The target, the fatty acid synthesis enzyme FabZ (3-hydroxyacyl-[acyl-carrier-protein] dehydratase) from Gammaproteobacteria: MTSDTEDGSRTIALDGIQRRLPHRYPFLLVDRVLDYAPGEWLLARKNVTANEPYFAGHFPQKPIMPGVLLIEAMAQACGLLAFVTREHEPGAELPDGAPLFYLVGVDGAKFKRPVVPGDTVEFRASLQRVVRGIWLFQADARVEGAMAAAADIRCTMRAV

The starting design, a 63-residue minibinder: RFGLLGQSADVVKEYPDPEERKEAVKKFLRKMIGFEEAVAYLTSEEELNAYISWHEKAIKIKQ

Modelled complex:
Amino acid sequence: MTSDTEDGSRTIALDGIQRRLPHRYPFLLVDRVLDYAPGEWLLARKNVTANEPYFAGHFPQKPIMPGVLLIEAMAQACGLLAFVTREHEPGAELPDGAPLFYLVGVDGAKFKRPVVPGDTVEFRASLQRVVRGIWLFQADARVEGAMAAAADIRCTMRAV
Amino acid sequence: RFGLLGQSADVVKEYPDPEERKEAVKKFLRKMIGFEEAVAYLTSEEELNAYISWHEKAIKIKQ
Repeated sequence: MTSDTEDGSRTIALDGIQRRLPHRYPFLLVDRVLDYAPGEWLLARKNVTANEPYFAGHFPQKPIMPGVLLIEAMAQACGLLAFVTREHEPGAELPDGAPLFYLVGVDGAKFKRPVVPGDTVEFRASLQRVVRGIWLFQADARVEGAMAAAADIRCTMRAV
Repeated sequence: RFGLLGQSADVVKEYPDPEERKEAVKKFLRKMIGFEEAVAYLTSEEELNAYISWHEKAIKIKQ
């Protein structure tokens, strides 16, 4: 579901996320899209709780969201940006085949601080360019404005 | 199957032997994540063990 607010924000609730991304529990790591500009950027959110399934093993004495899952969540935000960008292209013509969004690679990954239960993480995706079907993004994850992780993310979109 | 997690799950399912599984997941992450310091951190023994264990549980949940 997409809506505007008085500040011009475009929000997407979980059902709208699930219509675009194929990920489901326990692989879906984005709770809400807070705002976006097609072709440019998207801001998404995850509430990290004590009930996350990965905390049982990572780590029992000190729960920390795994770095690989932070990268995956950032990639899901990038995928959402790609979907909304294509939906706003002239002649959007994929009404029945859901395109598949594939992670091709991650470059320049940085981890600045741990993400723990009680954190609200904001994922920021910025589209840098699209070349020969490869979508290049810059992405970061922030808690209360401070960077927790960042990466360059390359994806492709393929019709099924 | 589509992101880092889905593709890792496919690797976990393909390699039932624990030592081969660990090495295959490490190789996959190294291929996908092109920055050596990040790869070394993400594929340390402790990180790999926790990551694989989580995928094993996730596969059981989907059954």

The site on FabZ combined a helix carrying Val68, Leu69, Ile71 and Glu72, a strand from Phe101 to Asp107, and loops presenting Tyr25, Pro26, Phe27, His58, Phe59 and Phe111. The binder met this surface with four helices. Broadly, helix 1 lay against the target's helix and strand, helix 2 against the strand, helix 3 near Phe111, and helix 4 along the loops bearing His58 and Phe27.

All structures and binding effects here were computed with a model, and none was measured. Each mutation was made in the binder and judged against the parent, meaning the best design at that point.

## Mutant 1: isoleucine 33 to valine

With isoleucine 33 changed to valine, the binder's predicted hold on the target was weaker. Ile33, in helix 2, had only grazed the target's Ile71 and Val106, and the mutant could not be placed with confidence. Valine is one carbon smaller, so it may have left a gap at the interface or within the binder. The parent was kept.

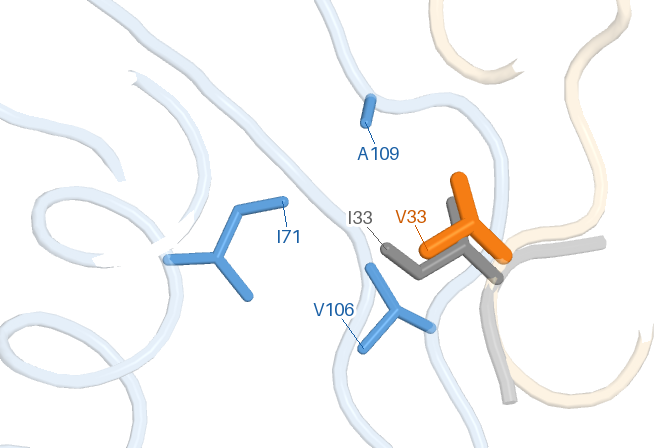
Isoleucine 33 to valine, with the old side chain in gray, the new one in orange and target residues Ile71, Val106 and Ala109 in blue. Throughout, dashed lines are the polar contacts of just the one model drawn; the description keeps to bonds found in a majority of the models.

## Mutant 2: isoleucine 61 to tryptophan

The isoleucine 61 to tryptophan mutant was predicted to bind less tightly than the parent and was dropped. Ile61, late in helix 4, had rested on the target's Tyr25. No reliable complex emerged for the mutant, but its broad indole ring was perhaps too bulky to settle in the same place.

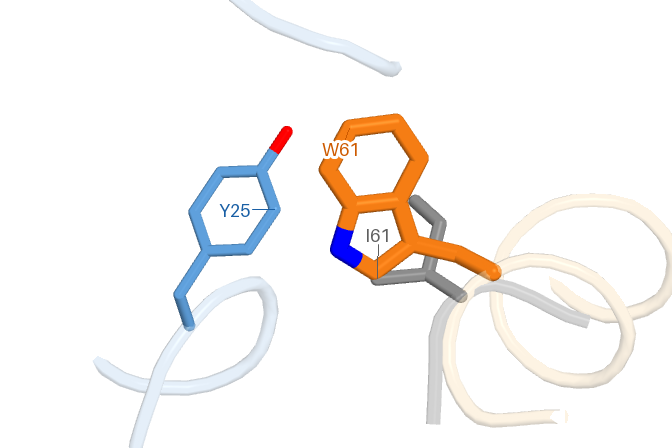
Isoleucine 61 to tryptophan, beside the target's Tyr25.

## Mutant 3: glutamate 46 to phenylalanine

After the mutation of glutamate 46 to phenylalanine, the modelled interface was less stable, so the parent stayed. Glu46, in helix 4, had lain against the target's Phe59. Pairing aromatic rings can look attractive, but it requires suitable geometry, and the mutant's uncertain placement gave no evidence of such a pairing.

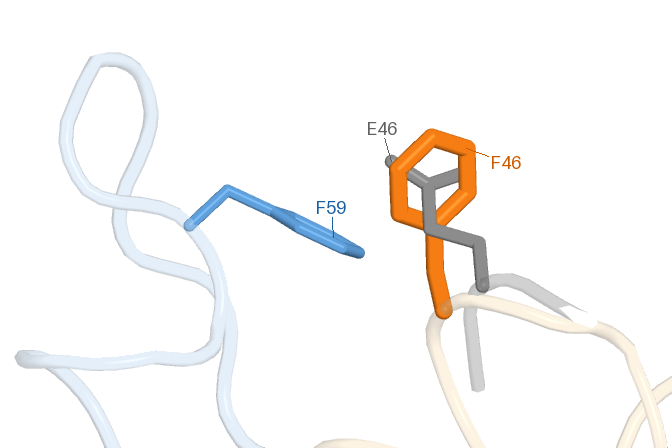
Glutamate 46 to phenylalanine, with the target's Phe59.

## Mutant 4: arginine 1 to serine

With arginine 1 mutated to serine, computed binding came out stronger than for the parent. Both residues, at the binder's amino terminus, merely brushed the target's Tyr102, so the contacts did not explain the gain. Shedding a long, positively charged side chain may have helped indirectly. This mutant became the parent.

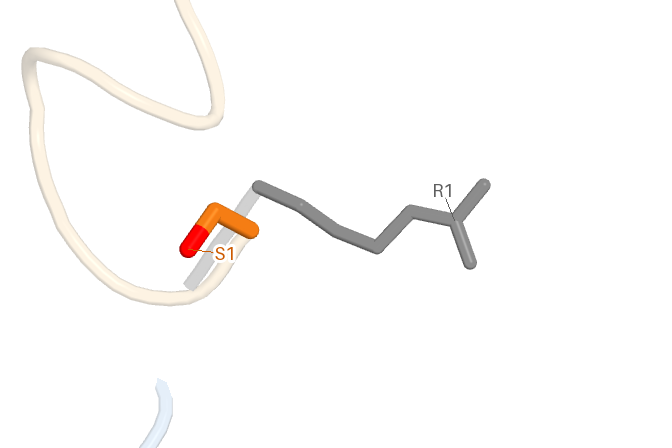
Arginine 1 to serine, with no target residue near enough to be drawn.

## Mutant 5: isoleucine 33 to valine, with Ser1

When isoleucine 33 to valine was introduced into the new parent, predicted affinity fell. Here Ile33 had made glancing contact with the target's Ile71, Val106 and Ala109, and the mutant again lacked a dependable binding mode. The same result in both backgrounds suggested that light contact can understate a residue's importance. Ile33 was retained.

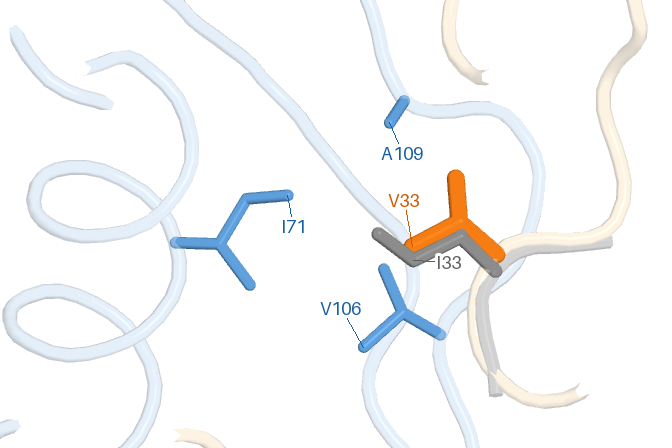
Isoleucine 33 to valine, near the target's Ile71, Val106 and Ala109.

## Mutant 6: methionine 32 to leucine

There was reason to expect that changing methionine 32 to leucine weakened binding. Met32, in helix 2, had covered the target's Leu103 and Val104, while its backbone hydrogen-bonded to that of target Val106. The mutant's position was uncertain. Leucine is similarly hydrophobic but shorter and branched, and may have followed the strand less well. Methionine stayed.

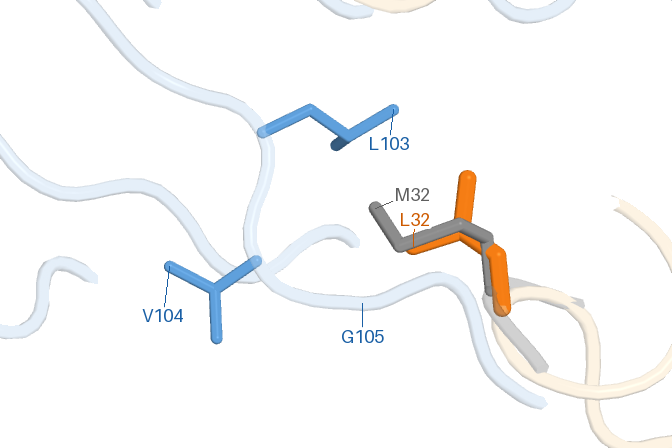
Methionine 32 to leucine, alongside the target's Leu103, Val104 and Gly105.

## Mutant 7: glutamate 47 to glycine

In the glutamate 47 to glycine mutant, the predicted hold on the target was far weaker. Glu47, in helix 4, had both leaned on the target's His58 and hydrogen-bonded to it. Glycine removes the side chain and tends to loosen helices, either of which could explain why no convincing complex was found. The parent stood.

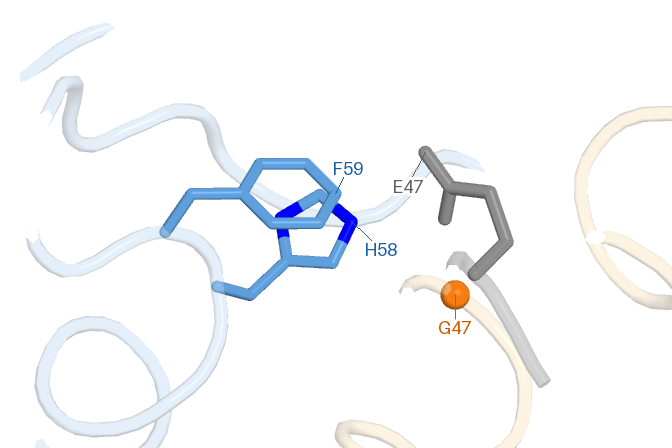
Glutamate 47 to glycine, with the target's His58 and Phe59.

## Mutant 8: glutamine 7 to phenylalanine

The glutamine 7 to phenylalanine mutant was predicted to bind much less tightly than the parent and was discarded. Gln7, in helix 1, had rested against the target's Tyr102, hydrogen-bonding to it and to the backbone of target Leu103. The mutant could not be reliably positioned, probably in part because a phenyl ring cannot replace an amide's hydrogen bonds.

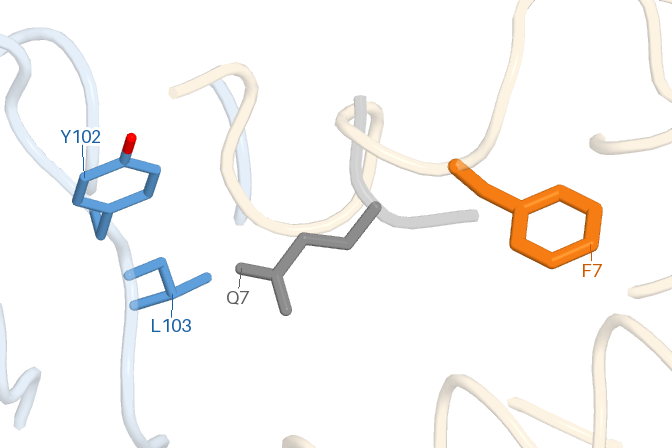
Glutamine 7 to phenylalanine, beside the target's Tyr102 and Leu103.

## Mutant 9: tyrosine 41 to phenylalanine

After tyrosine 41 was changed to phenylalanine, the interface was predicted to be less stable. Tyr41, in helix 3, had sat against the target's Phe111, and the mutant's arrangement was unclear. Only a hydroxyl was removed, and it had shown no hydrogen bond to the target, so the contacts left this loss unexplained. Tyrosine was kept.

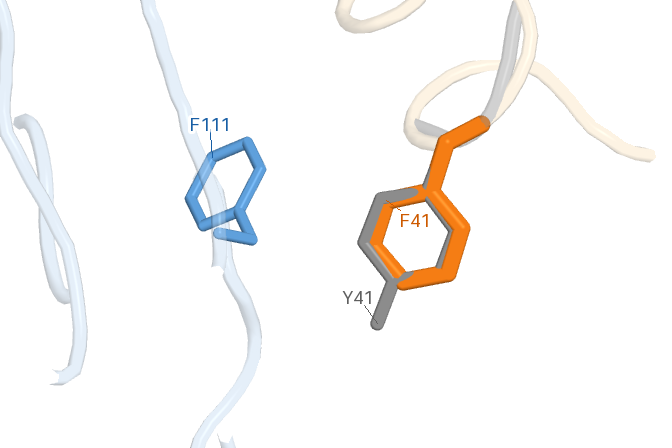
Tyrosine 41 to phenylalanine, next to the target's Phe111.

## Mutant 10: leucine 4 to serine

With leucine 4 mutated to serine, computed binding came out far weaker than for the parent. Leu4, in helix 1, had nestled among the target's Val68, Ile71 and Leu103, its backbone hydrogen-bonded to target Glu72. Small, polar serine presumably left that hydrophobic patch unfilled. The mutant gave no trustworthy complex and was set aside.

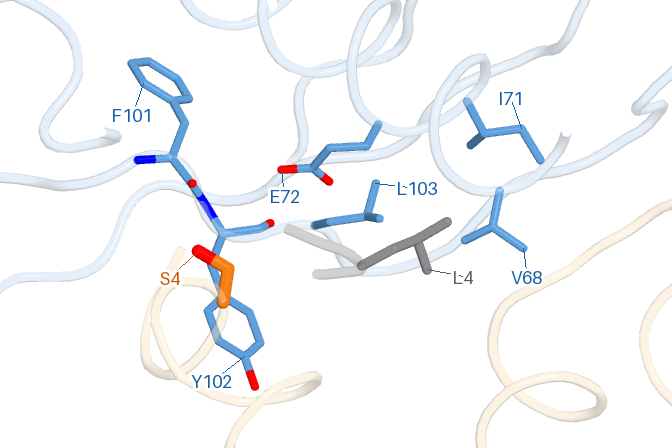
Leucine 4 to serine, overlaid on the parent's pose, among target residues including Val68, Ile71, Glu72 and Leu103.

## Mutant 11: leucine 4 to valine

With leucine 4 to valine introduced, predicted affinity fell sharply, and Leu4 again stayed. Valine preserved the hydrophobic character suited to the target's Val68, Ile71 and Leu103, yet no clear binding mode emerged. Like serine, it is shorter than leucine and less favorable in a helix, suggesting that reach and shape mattered here.

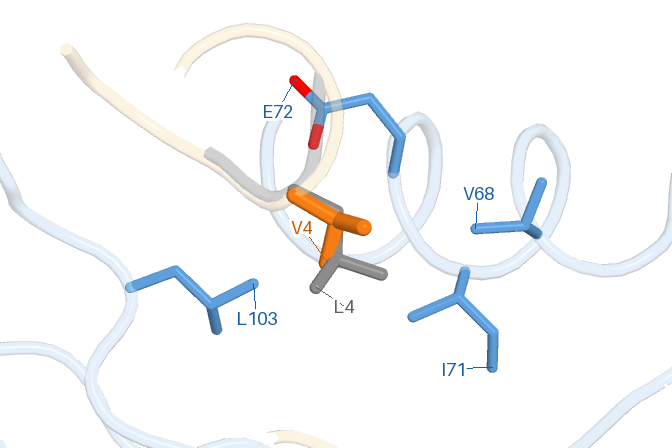
Leucine 4 to valine, with the target's Val68, Ile71, Glu72 and Leu103.

## Mutant 12: leucine 5 to glycine

Mutating leucine 5 to glycine was expected to make binding much weaker. Leu5, in helix 1, had bridged the target's loop residue Phe27 and its helical Leu69 and Glu72. The mutant's placement was unreliable; glycine likely emptied that space and may also have frayed the binder's helix. The parent was unchanged.

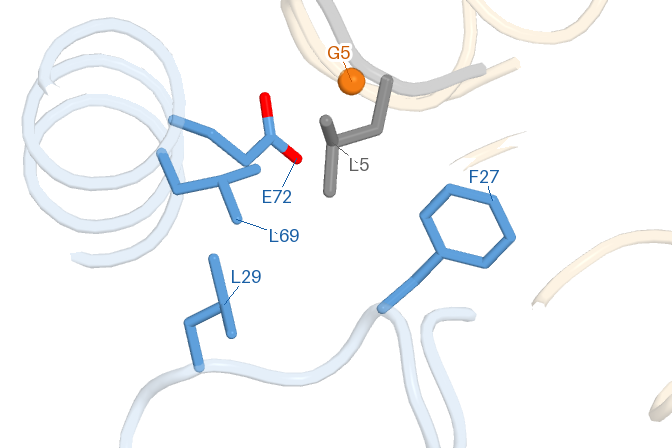
Leucine 5 to glycine, amid the target's Phe27, Leu29, Leu69 and Glu72.

## Mutant 13: leucine 42 to methionine

In the leucine 42 to methionine mutant, the modelled hold on the target was weaker. Leu42, in helix 3, had fitted against the target's Gly67, Val68 and Phe111. Methionine's contacts could not be established, but its longer, more flexible chain may have filled that space less snugly. Leucine remained.

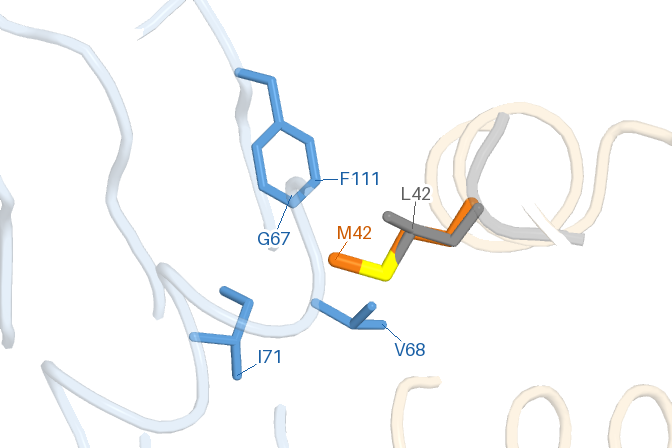
Leucine 42 to methionine, near the target's Gly67, Val68, Ile71 and Phe111.

## Mutant 14: tyrosine 51 to leucine

The tyrosine 51 to leucine mutant was predicted to bind far less tightly than the parent and was not carried forward. Tyr51, in helix 4, had lain across the target's Val68 and Leu69. The mutant had no well-defined position, possibly because leucine could not reproduce the ring's broad, flat surface.

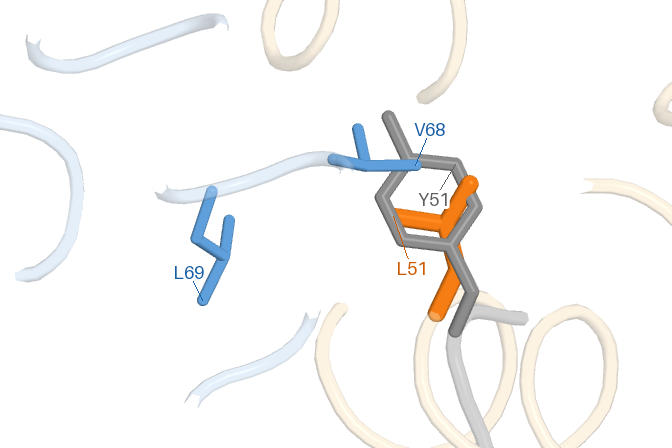
Tyrosine 51 to leucine, beside the target's Val68 and Leu69.

## Mutant 15: glutamate 47 to tyrosine

After the mutation of glutamate 47 to tyrosine, the computed interface was much less stable, and the parent was kept. No credible arrangement replaced Glu47's hydrogen bond and packing with the target's His58. Since both tiny glycine and bulky tyrosine fared badly, the carboxylate and its precise placement were probably what counted.

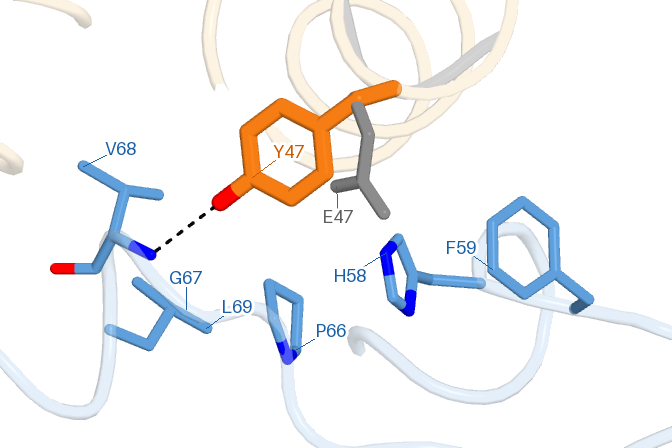
Glutamate 47 to tyrosine, with the target's His58, Phe59 and Pro66 through Leu69.

## Mutant 16: alanine 50 to leucine

With alanine 50 changed to leucine, predicted binding came out far weaker than for the parent. Ala50, in helix 4, had touched the target's His58 with just a methyl side chain, implying a close approach. Leucine may have crowded that spot, although the mutant complex was too uncertain to show it. Alanine was retained.

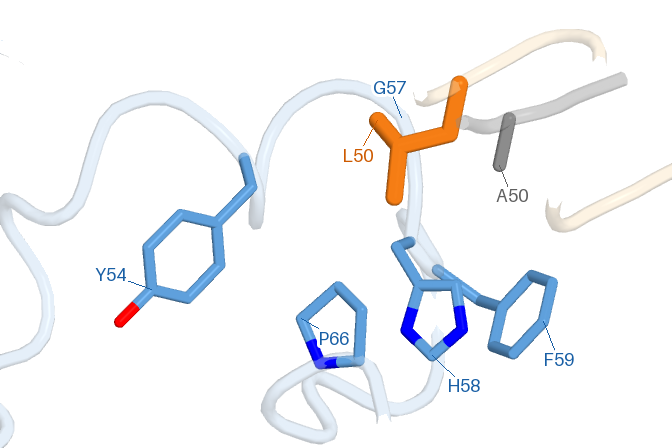
Alanine 50 to leucine, among the target's Tyr54, Gly57, His58, Phe59 and Pro66.

## Mutant 17: tryptophan 54 to phenylalanine

With tryptophan 54 to phenylalanine introduced, predicted affinity rose markedly. The binder's Trp54, in helix 4, had contacted the target's Pro26, Phe27 and Tyr54. Phenylalanine kept these partners and added target Pro53 and Leu69, suggesting that the smaller ring seated better in this largely hydrophobic hollow.

Elsewhere, binder Ala9 came to rest on target Phe27, while the parent's backbone hydrogen bond between binder Phe2 and target Leu103 was lost. This mutant, still carrying Ser1, became the parent.

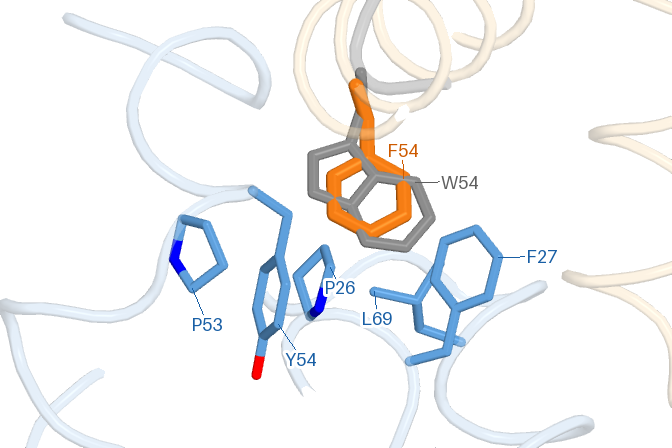
Tryptophan 54 to phenylalanine, with the target's Pro26, Phe27, Pro53, Tyr54 and Leu69.

## Mutant 18: histidine 55 to leucine

There was reason to expect that changing histidine 55 to leucine strengthened binding. At this helix 4 position both side chains met the target's Phe27, but nonpolar leucine plausibly suited the phenyl ring better than polar histidine did. Binder Lys62 also gained contact with that ring, and binder Phe2 reached target Phe101 and recovered its backbone hydrogen bond with target Leu103. The benefit may therefore have been spread across the interface. This mutant became the parent.

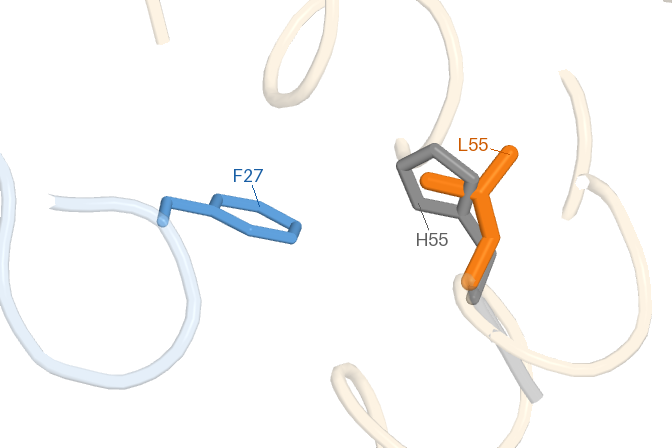
Histidine 55 to leucine, next to the target's Phe27.

## Mutant 19: alanine 58 to tryptophan

In the alanine 58 to tryptophan mutant, the predicted hold on the target was weaker. Ala58, in helix 4, had tucked against the target's Pro26 and Phe27. Tryptophan kept Pro26 and reached target Tyr25 and Pro53, but gave up Phe27. Binder Ala9 and Leu55 also lost that ring, and binder Ile61 parted from target Tyr25. The large side chain apparently made its contacts at other residues' expense, and the parent was kept.

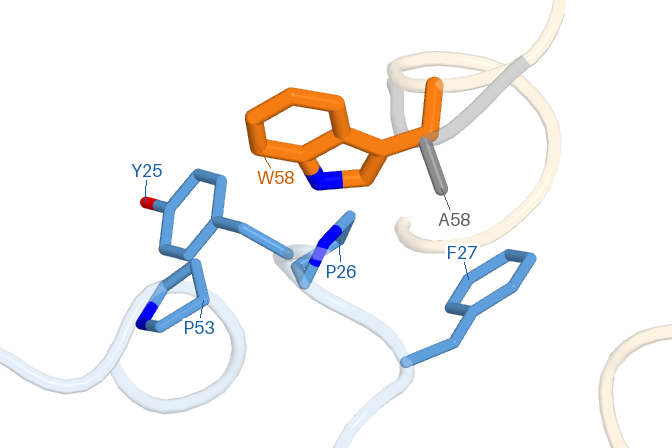
Alanine 58 to tryptophan, near the target's Tyr25, Pro26, Phe27 and Pro53.

## The best design and what the target favored

Mutant 18 ranked highest in the series and was predicted to bind far better than the starting design, with a confidently modelled interface. It combined arginine 1 to serine, tryptophan 54 to phenylalanine and histidine 55 to leucine.

Its sequence: SFGLLGQSADVVKEYPDPEERKEAVKKFLRKMIGFEEAVAYLTSEEELNAYISFLEKAIKIKQ

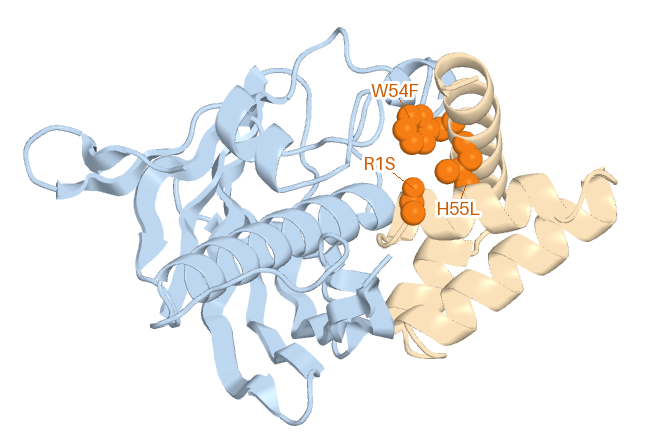
The whole final complex, with the target in pale blue, the binder in pale orange and the side chains that differ from the start as orange spheres.

The predictions favored a binder with closely fitted hydrophobic side chains: Leu4, Leu5, Leu42 and aromatic Tyr51 over the target helix around Val68 and Leu69, and Phe54 and Leu55 against target Phe27. They also favored specific polar partners, with binder Gln7 hydrogen-bonding to the target's Tyr102 and Leu103 backbone, and binder Glu47 to target His58. Small residues were preferred at binder positions 50 and 58, where alanine lay close to the target's loops, and at position 1, where serine outranked arginine.

The predictions argued against shortening the binder's Leu4 or Leu5, removing the ring of Tyr51, giving up the hydrogen-bonding side chains at 7 and 47, or adding bulk at 46, 50, 58 and 61. Even conservative replacements for its Met32, Ile33, Tyr41 and Leu42 were disfavored. In these models, FabZ rewarded a side chain's particular shape more than size or hydrophobicity alone.